Researcher: The target is a DUF6415 family natural product biosynthesis protein from Streptomyces, possibly one domain of it. The surface this minibinder covers is mostly helical: a strip of small nonpolar residues, a tryptophan beside it, and a cluster of basic residues at one edge.
Target sequence: MTVNASLPVDALTMRATTARLLADDAGPFSPSELDTLTLTLKGYLQLLVPEVEQAAAQPPDHDPTMTVPVACAVVAVAEARRKLDIPLRPGASAASAYARRLARSVDWLLTGLESLGGAQP
Starting binder: RWYDIKERLRDALSKLREEAKKGGPNTDPLKKLIQALEKIIERNDDPEDDEDDEDDEDDELEKIFDAMQDWQKMLSKKKDDDDDDD

Here is the predicted structure of the unmutated complex.
């Protein structure tokens, strides 16, 4: 059995988690479920941020087809780092909104990583 | 680091602005992408300016990623390289 050493969790697993929060029929989630989802999503962001940052720094010599994906990935990394630095605020509505914001950041980082790695370096 | 990548972003924005001036079919998506990137880059330069409880930041990022995907699709179909159609 061979695993991908770059990420201990594959993208399909991460997107399944984000889809639970972002689906039109998502929730309501209990406070315990929101805590678990939030910790899980923060873990995903901690794994994804360095991967996307490294991928965004690697494109050769200002490749014009990569200019937009690099820009979007860098912005998504910066926003994800801001969200990780901000502590969870109290309140069920704030916890739900925060978890949904984390889920969006996971999706954006995954999309950015796919856009940067789609050329198969 | 972020500051090295920020310089790459500013250079890329200058090139995207030049493409938007040409007035091709990609002009509107390019202009929206450029404006959204500029706003987010400015917020990253000044992180305490307007950083919290603004759903607008998430909306801007969503627009940026939608525009990125549209841009990549247009690049594949349109071929803005020298490989343009005959």
């Amino acid at each position: 059995m061979t695993v991908n050493a770059s990420l201990p969790v594959d993208a399909l697993t991460m997107r399944a988690t984000t889809a639970r929060l972002l689906a039109d029929d998502a929730g309501p989630f209990s406070p315990s479920e929101l805590d678990t989802l939030t910790l899980t999503l923060k873990g995903y962001l901690q794994l994804l941020v360095p991967e996307v940052e490294q991928a965004a720094a690697q494109p050769p010599d200002h490749d014009p087809t990569m200019t937009v994906p690099v820009a979007c990935a860098v912005v998504a990394v910066a926003e994800a780092r801001r969200k990780l630095d901000i502590p969870l605020r109290p309140g069920a509505s704030a916890a739900s909104a925060y978890a949904r914001r984390l889920a969006r950041s996971v999706d954006w980082l995954l999309t950015g990583l796919e856009s940067l790695g789609g050329a198969q370096p | 680091r972020w500051y090295d990548i920020k310089e790459r972003l500013r250079d890329a924005l200058s090139k995207l602005r030049e493409e938007a001036k040409k007035g091709g079919p990609n002009t509107d998506p390019l202009k929206k992408l450029i404006q959204a990137l500029e706003k987010i880059i400015e917020r990253n330069d000044d992180p305490e300016d307007d950083e919290d409880d603004e759903d607008d930041e998430d909306d801007e990022l969503e627009k940026i990623f939608d525009a990125m995907q549209d841009w990549q699709k247009m690049l594949s179909k349109k071929k803005d390289d020298d490989d343009d159609d005959d």
How does the binder sit on that surface?

Modeller: Its third helix does most of the work. Binder residues L61, I64, F65 and M68 cover the target's V75, C72, A76, W108 and neighbours, while D55, D58 and E62 form salt bridges with the target's basic K83, R101 and R104. Helices 1 and 2 add nonpolar contacts to V68, A71, V74 and V75. All of this, structures and binding effects alike, is calculated; none of it comes from an experiment.

Researcher: Start in the middle of helix 3, with L61Y. What does the leucine do there?

Modeller: L61 lies against the target's V75, E79 and W108. Tyrosine is larger and brings a hydroxyl group. The predicted effect is negative, so the starting design remains the current lead. The mutant's interface is not modelled reliably enough to list new contacts; perhaps the added bulk is hard to fit.

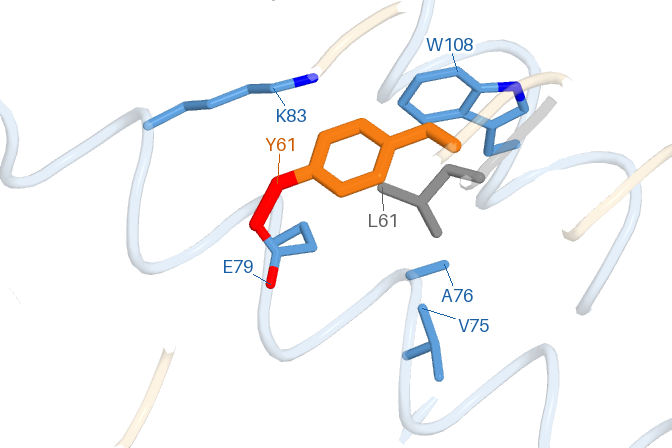
L61Y, with the old side chain in gray, the new one in orange and target residues V75, E79 and W108 among those in blue. Dashes in these pictures mark polar contacts in a single prediction; a bond that most other predictions lack is treated as absent in the text.

Researcher: One turn earlier on the same helix, what about E57L?

Modeller: E57 sits close to the target's E79, and both are negatively charged. This substitution is predicted to stabilize the complex, and the mutant becomes the current lead. L57 now rests against E79, and E51 of the binder gains a salt bridge with the target's R89. Removing a like-charge clash probably helps.

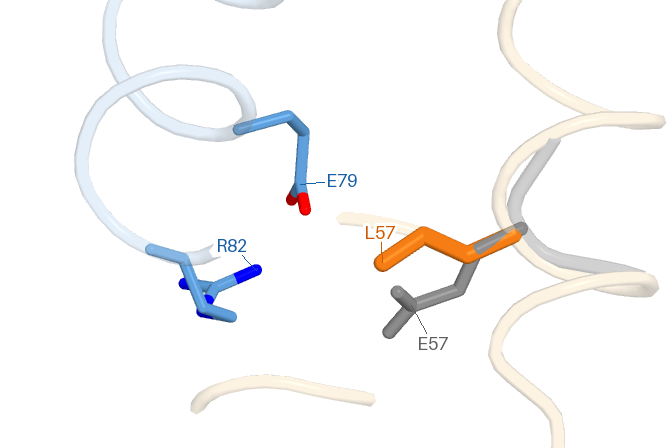
E57L beside target residues E79 and R82.

Researcher: Toward the far end of helix 3, consider Q72R. What is at stake?

Modeller: Q72 hydrogen-bonds to the target's S115. Arginine is longer and positively charged, but can also hydrogen-bond. The predicted effect is neutral, and the current lead stays. R72 keeps the hydrogen bond to S115 and lies against it too, which may be why little changes.

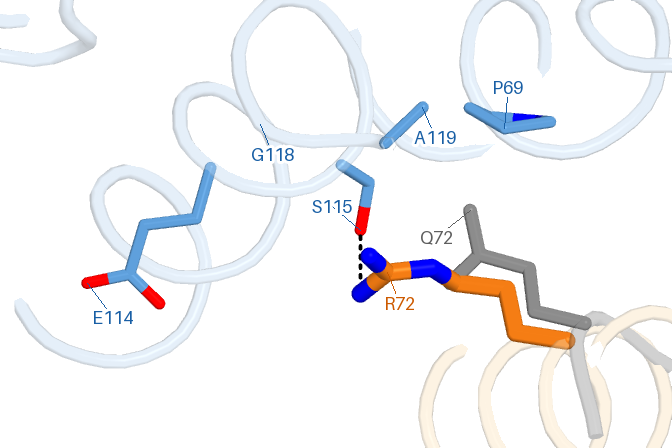
Q72R near target residues P69 and S115.

Researcher: And F65L, which swaps an aromatic ring for a smaller nonpolar side chain?

Modeller: F65 reaches the target's C72, A76, W108 and T111. The mutant is predicted to destabilize the complex strongly, and it is set aside. Its modelled interface is too uncertain to say what L65 touches. Leucine keeps the nonpolar character but loses the ring and some size, so those are the likely losses.

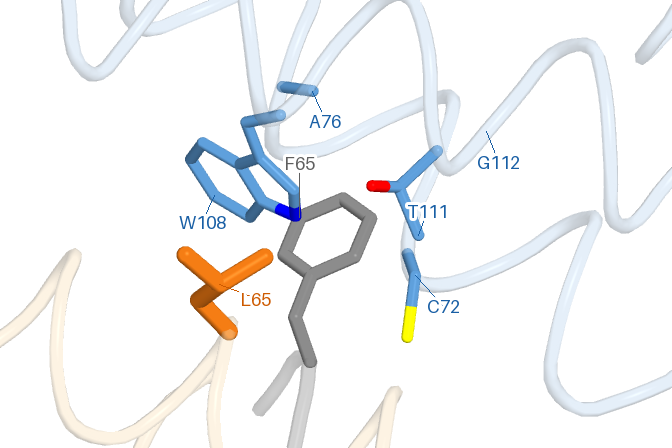
F65L with target residues C72, A76, W108 and T111.

Researcher: Now a pair: L57F with F65H.

Modeller: In the current lead, L57 meets E79, and F65 fills the same site among C72, A76, W108 and T111. Together the two substitutions have a negative predicted effect, so neither is kept. F57 has no steady target contact; H65 keeps W108 and T111 but loses C72 and A76. Histidine's greater polarity may suit this nonpolar site less well, though the pair doesn't separate the two effects.

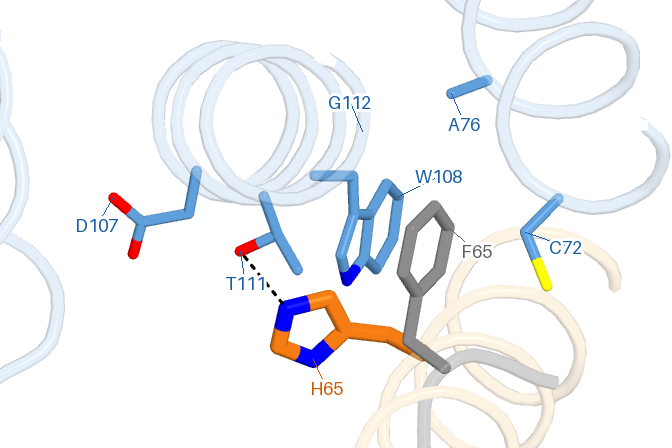
The F65H substitution of the double mutant, with target residues C72, A76, W108 and T111.

Researcher: Another pair, at opposite ends of the binder: W2P and L75Q.

Modeller: W2, in the loop before helix 1, makes only slight contact with the target's A78. L75, near the end of helix 3, touches T65. The double mutant is predicted to stabilize the complex and becomes the current lead, carrying both substitutions. Yet neither P2 nor Q75 has a steady target contact, so the contacts don't explain the gain, and it can't be assigned to either one.

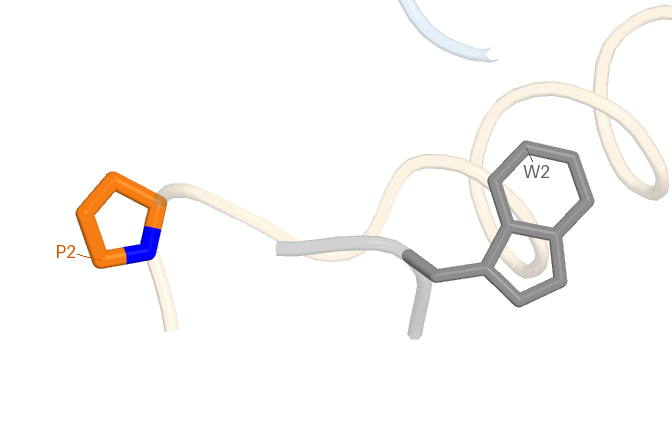
W2P, with the old binder laid onto the new pose and no target residue close enough to be drawn.

Researcher: What of E60F, on helix 3?

Modeller: E60 has no steady contact with the target. Even so, the mutant is predicted to destabilize the complex by a wide margin, and the lead is unchanged. F60 doesn't touch the target steadily either, so the contacts leave this result unexplained.

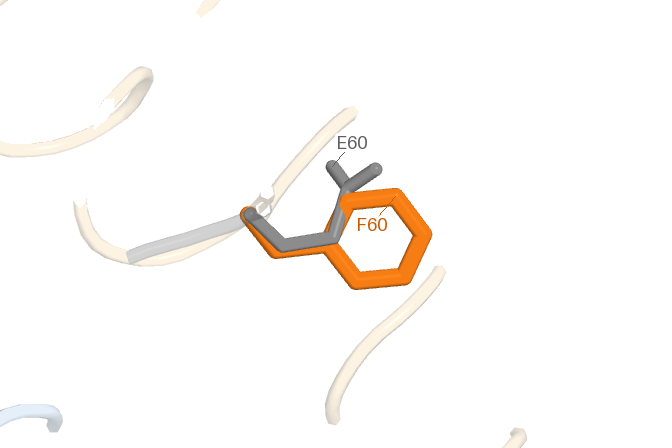
E60F, with no target residue close enough to be drawn.

Researcher: Back to position 61, this time with L61W.

Modeller: L61 still sits against V75, E79 and W108. The predicted effect is negative, and leucine stays. W61 keeps all three contacts and adds A76, but elsewhere E54 loses its salt bridge with the target's R82, and D58 loses K83 and W108. The larger ring system may be displacing these neighbours.

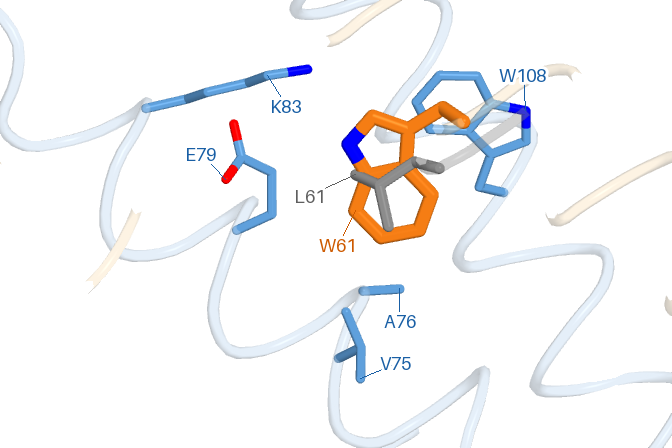
L61W among target residues V75, A76, E79 and W108.

Researcher: On helix 2, how does L33N fare?

Modeller: L33 covers the target's V68, a nonpolar contact that asparagine would replace with a polar amide. The mutant is predicted to destabilize the complex, so the current lead holds. N33 has no steady target contact, and I40 also loses V75. A polar side chain is probably a poor match for V68.

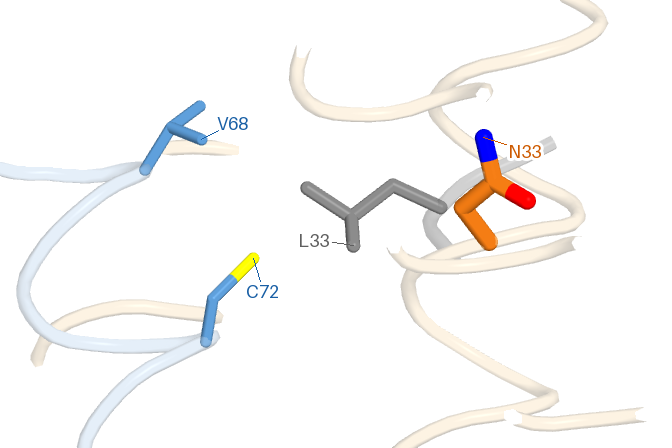
L33N near target residues V68 and C72.

Researcher: And a charged residue at position 61, L61D?

Modeller: The leucine's neighbours are the same: V75, E79 and W108. This substitution has a strongly negative predicted effect and is dropped. The mutant's contacts can't be read with confidence. Aspartate is short and negatively charged, which likely suits neither the nonpolar V75 nor the acidic E79.

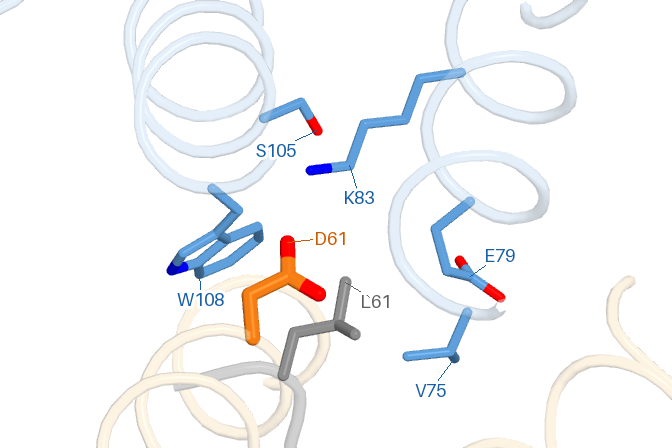
L61D, laid onto the earlier design's pose, with target residues V75, E79 and W108.

Researcher: Next, I40T together with L57F.

Modeller: I40, on helix 2, touches V75; L57 has only light contact with E79 and R82. The predicted effect of the pair is close to nil, and the lead stays as it is. T40 still reaches V75, and F57 lies against E79. D58 loses its salt bridge with R104, while R43 gains one with E79. Gains and losses may offset each other, but the pair can't show what either substitution does alone.

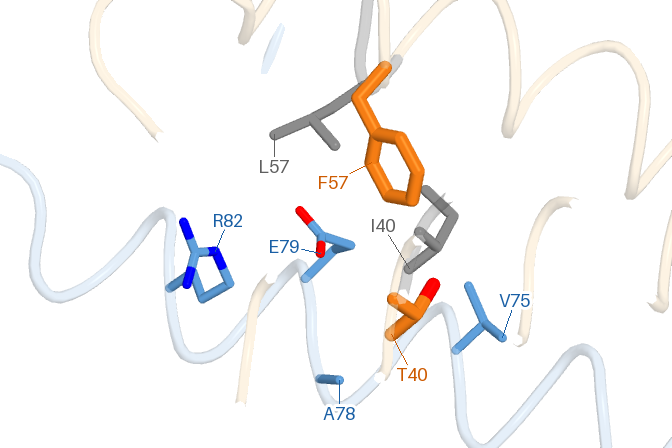
I40T and L57F with target residues V75, A78, E79 and R82.

Researcher: On helix 1, K15F is paired with D49E in a loop.

Modeller: K15 lightly touches the target's D61 and T67, and D49 has no steady target contact. The double mutant is predicted to destabilize the complex, and neither substitution is carried forward. F15 reaches P64, T65 and V68, but A12 loses A71 and L16 loses T67. The bulky ring may disturb its neighbours on helix 1, although D49E is not tested separately.

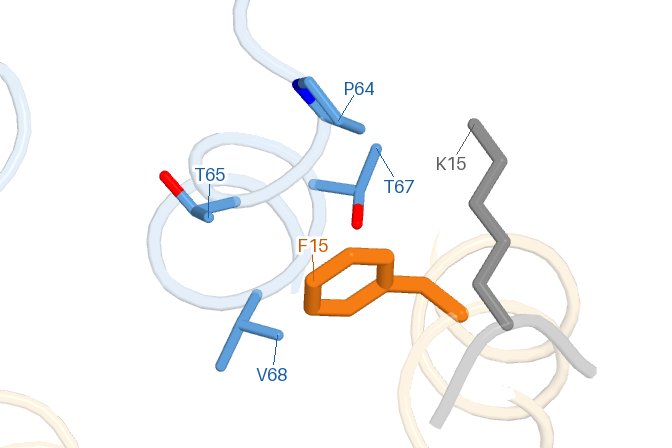
K15F, with the old binder laid onto the new pose, near target residues P64, T65, T67 and V68.

Researcher: What does N44M do on helix 2?

Modeller: N44 makes slight contact with E79. Methionine is nonpolar and longer, yet the predicted effect is negligible, and asparagine stays in the lead. M44 touches E79 just as lightly, which fits a position that contributes little here.

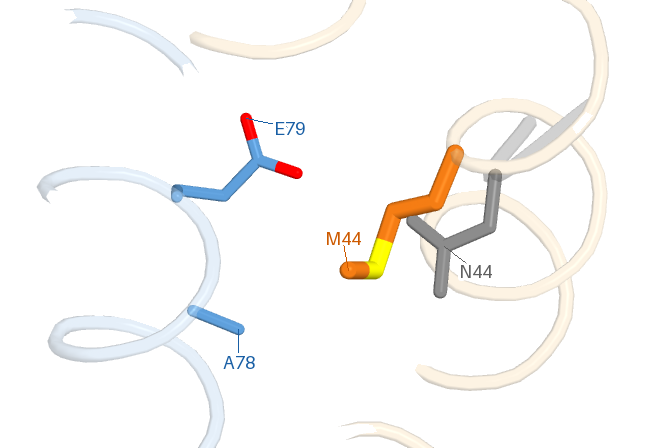
N44M beside target residues A78 and E79.

Researcher: I5V is a small trim on helix 1. Does it matter?

Modeller: I5 rests on the target's A78. The mutant is predicted to bind about as well as the current lead, which is kept. V5 holds the same contact, probably because it is also nonpolar and only slightly smaller.

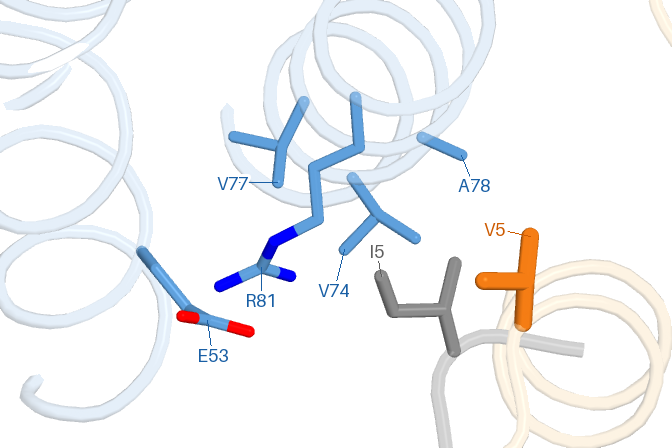
I5V with target residues V74, V77, A78 and R81.

Researcher: Then K15Y combined with L61H.

Modeller: K15 has its light contacts with D61 and T67; L61 has its usual three, V75, E79 and W108. Together the substitutions are predicted to destabilize the complex severely, so both are rejected. Y15 meets P64 and T67, and H61 keeps all three of the leucine's contacts. Histidine's polarity may cost something beside V75, but the pair doesn't show which change does the harm.

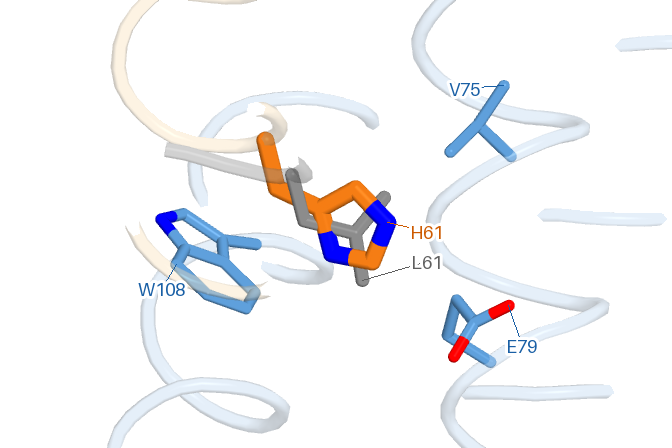
The L61H substitution of the double mutant, with target residues V75, E79 and W108.

Researcher: And K15V alone?

Modeller: It replaces a long, charged side chain, again one with only light contact to D61 and T67, with a compact nonpolar one. The predicted effect is positive, and K15V joins the current lead. V15 sits against A71, while Y3 and L9 gain A78 and I5 gains R82. Some contacts from L16, L33 and I40 are lost. A small nonpolar side chain probably suits A71.

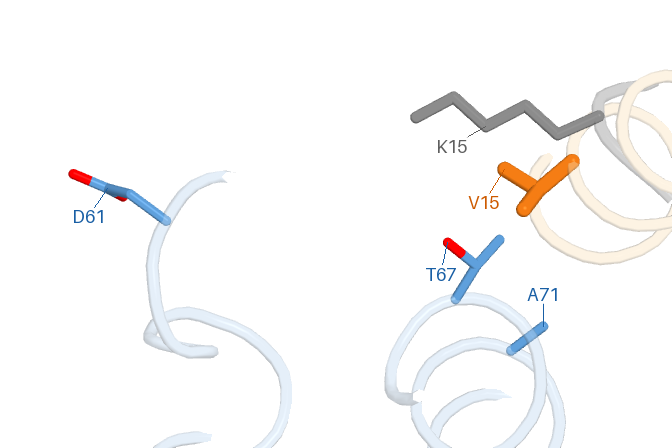
K15V near target residues D61, T67 and A71.

Researcher: At the end of helix 3, consider Q75K with K79E.

Modeller: Q75 only grazes T65, and K79 has no steady target contact. The pair is predicted to destabilize the complex greatly, and the lead keeps Q75 and K79. Neither new residue holds a steady contact. Y3 loses A78 and R81, and I5 loses R82, but why changes at the other end of the binder would do this is unclear.

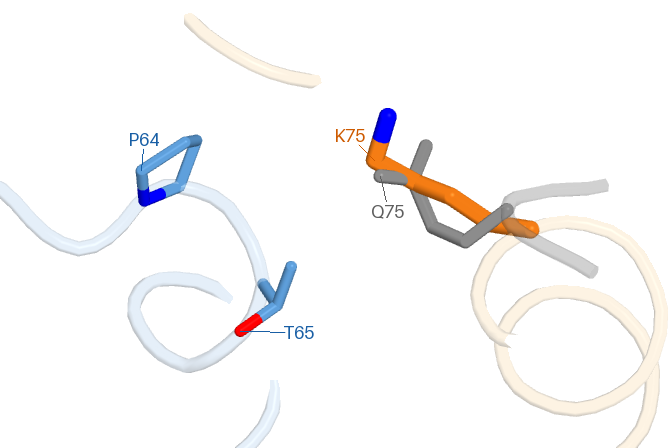
The Q75K substitution of the double mutant, near target residues P64 and T65.

Researcher: Finally, N44F, an aromatic ring on helix 2.

Modeller: In the current lead, N44 hydrogen-bonds with E79. The mutant has a strongly negative predicted effect and is not adopted. F44 lies against A78, the binder's pose shifts, and Y3 and I5 lose their contacts with A78, R81 and R82. The large ring may not fit without moving the binder.

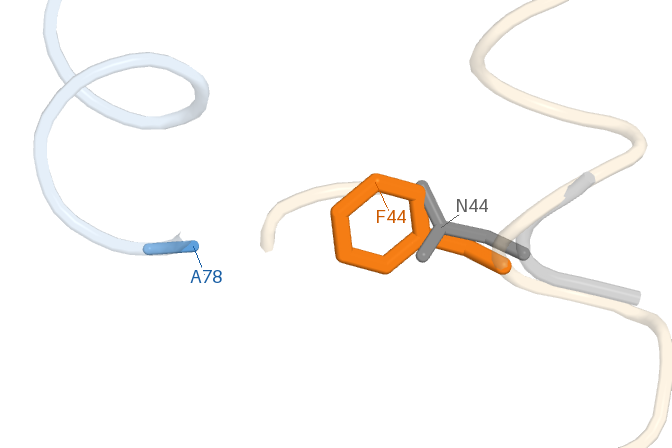
N44F, with the old binder laid onto the new pose, near target residue A78.

Researcher: Which design is the overall best, then?

Modeller: The one with E57L, W2P, L75Q and K15V. It is predicted to bind far better than the starting design.
Final binder: RPYDIKERLRDALSVLREEAKKGGPNTDPLKKLIQALEKIIERNDDPEDDEDDEDDLDDELEKIFDAMQDWQKMQSKKKDDDDDDD

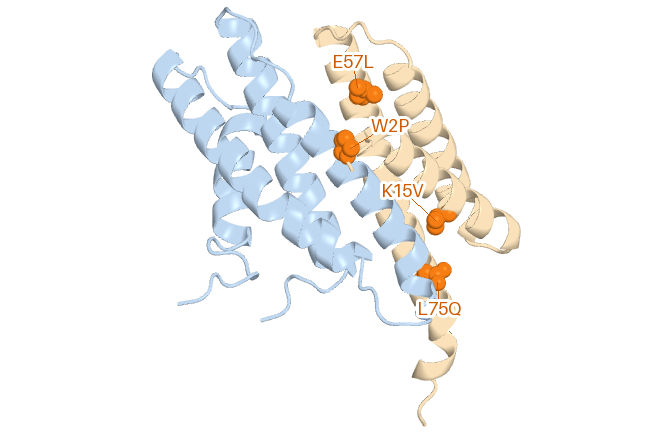
The whole final complex, with the target in pale blue, the binder in pale orange and the side chains that differ from the start as orange spheres.

Researcher: What does this target want from a binder?

Modeller: The predictions favor a nonpolar core on helix 3. Leucine suits position 61, beside V75, E79 and W108: Y, W and D all do worse, as does H when paired with K15Y. Position 65 favors phenylalanine; leucine loses heavily, and histidine loses in a pair. On helix 2, position 33 favors leucine over asparagine.

Near E79, avoid a negative charge at position 57, where leucine is favored over glutamate. At position 15, compact valine is favored, while F and Y appear only in pairs that lose. Position 44 tolerates N or M but not F; position 5 accepts I or V, and position 72 accepts Q or R.

The acidic D55, D58 and E62 match the target's basic K83, R101 and R104, so keeping them seems sensible, though no substitution tests them. Two cautions remain. E60 is best left alone, although its contacts don't say why, and the gain from W2P with L75Q belongs to the pair until each is tried separately.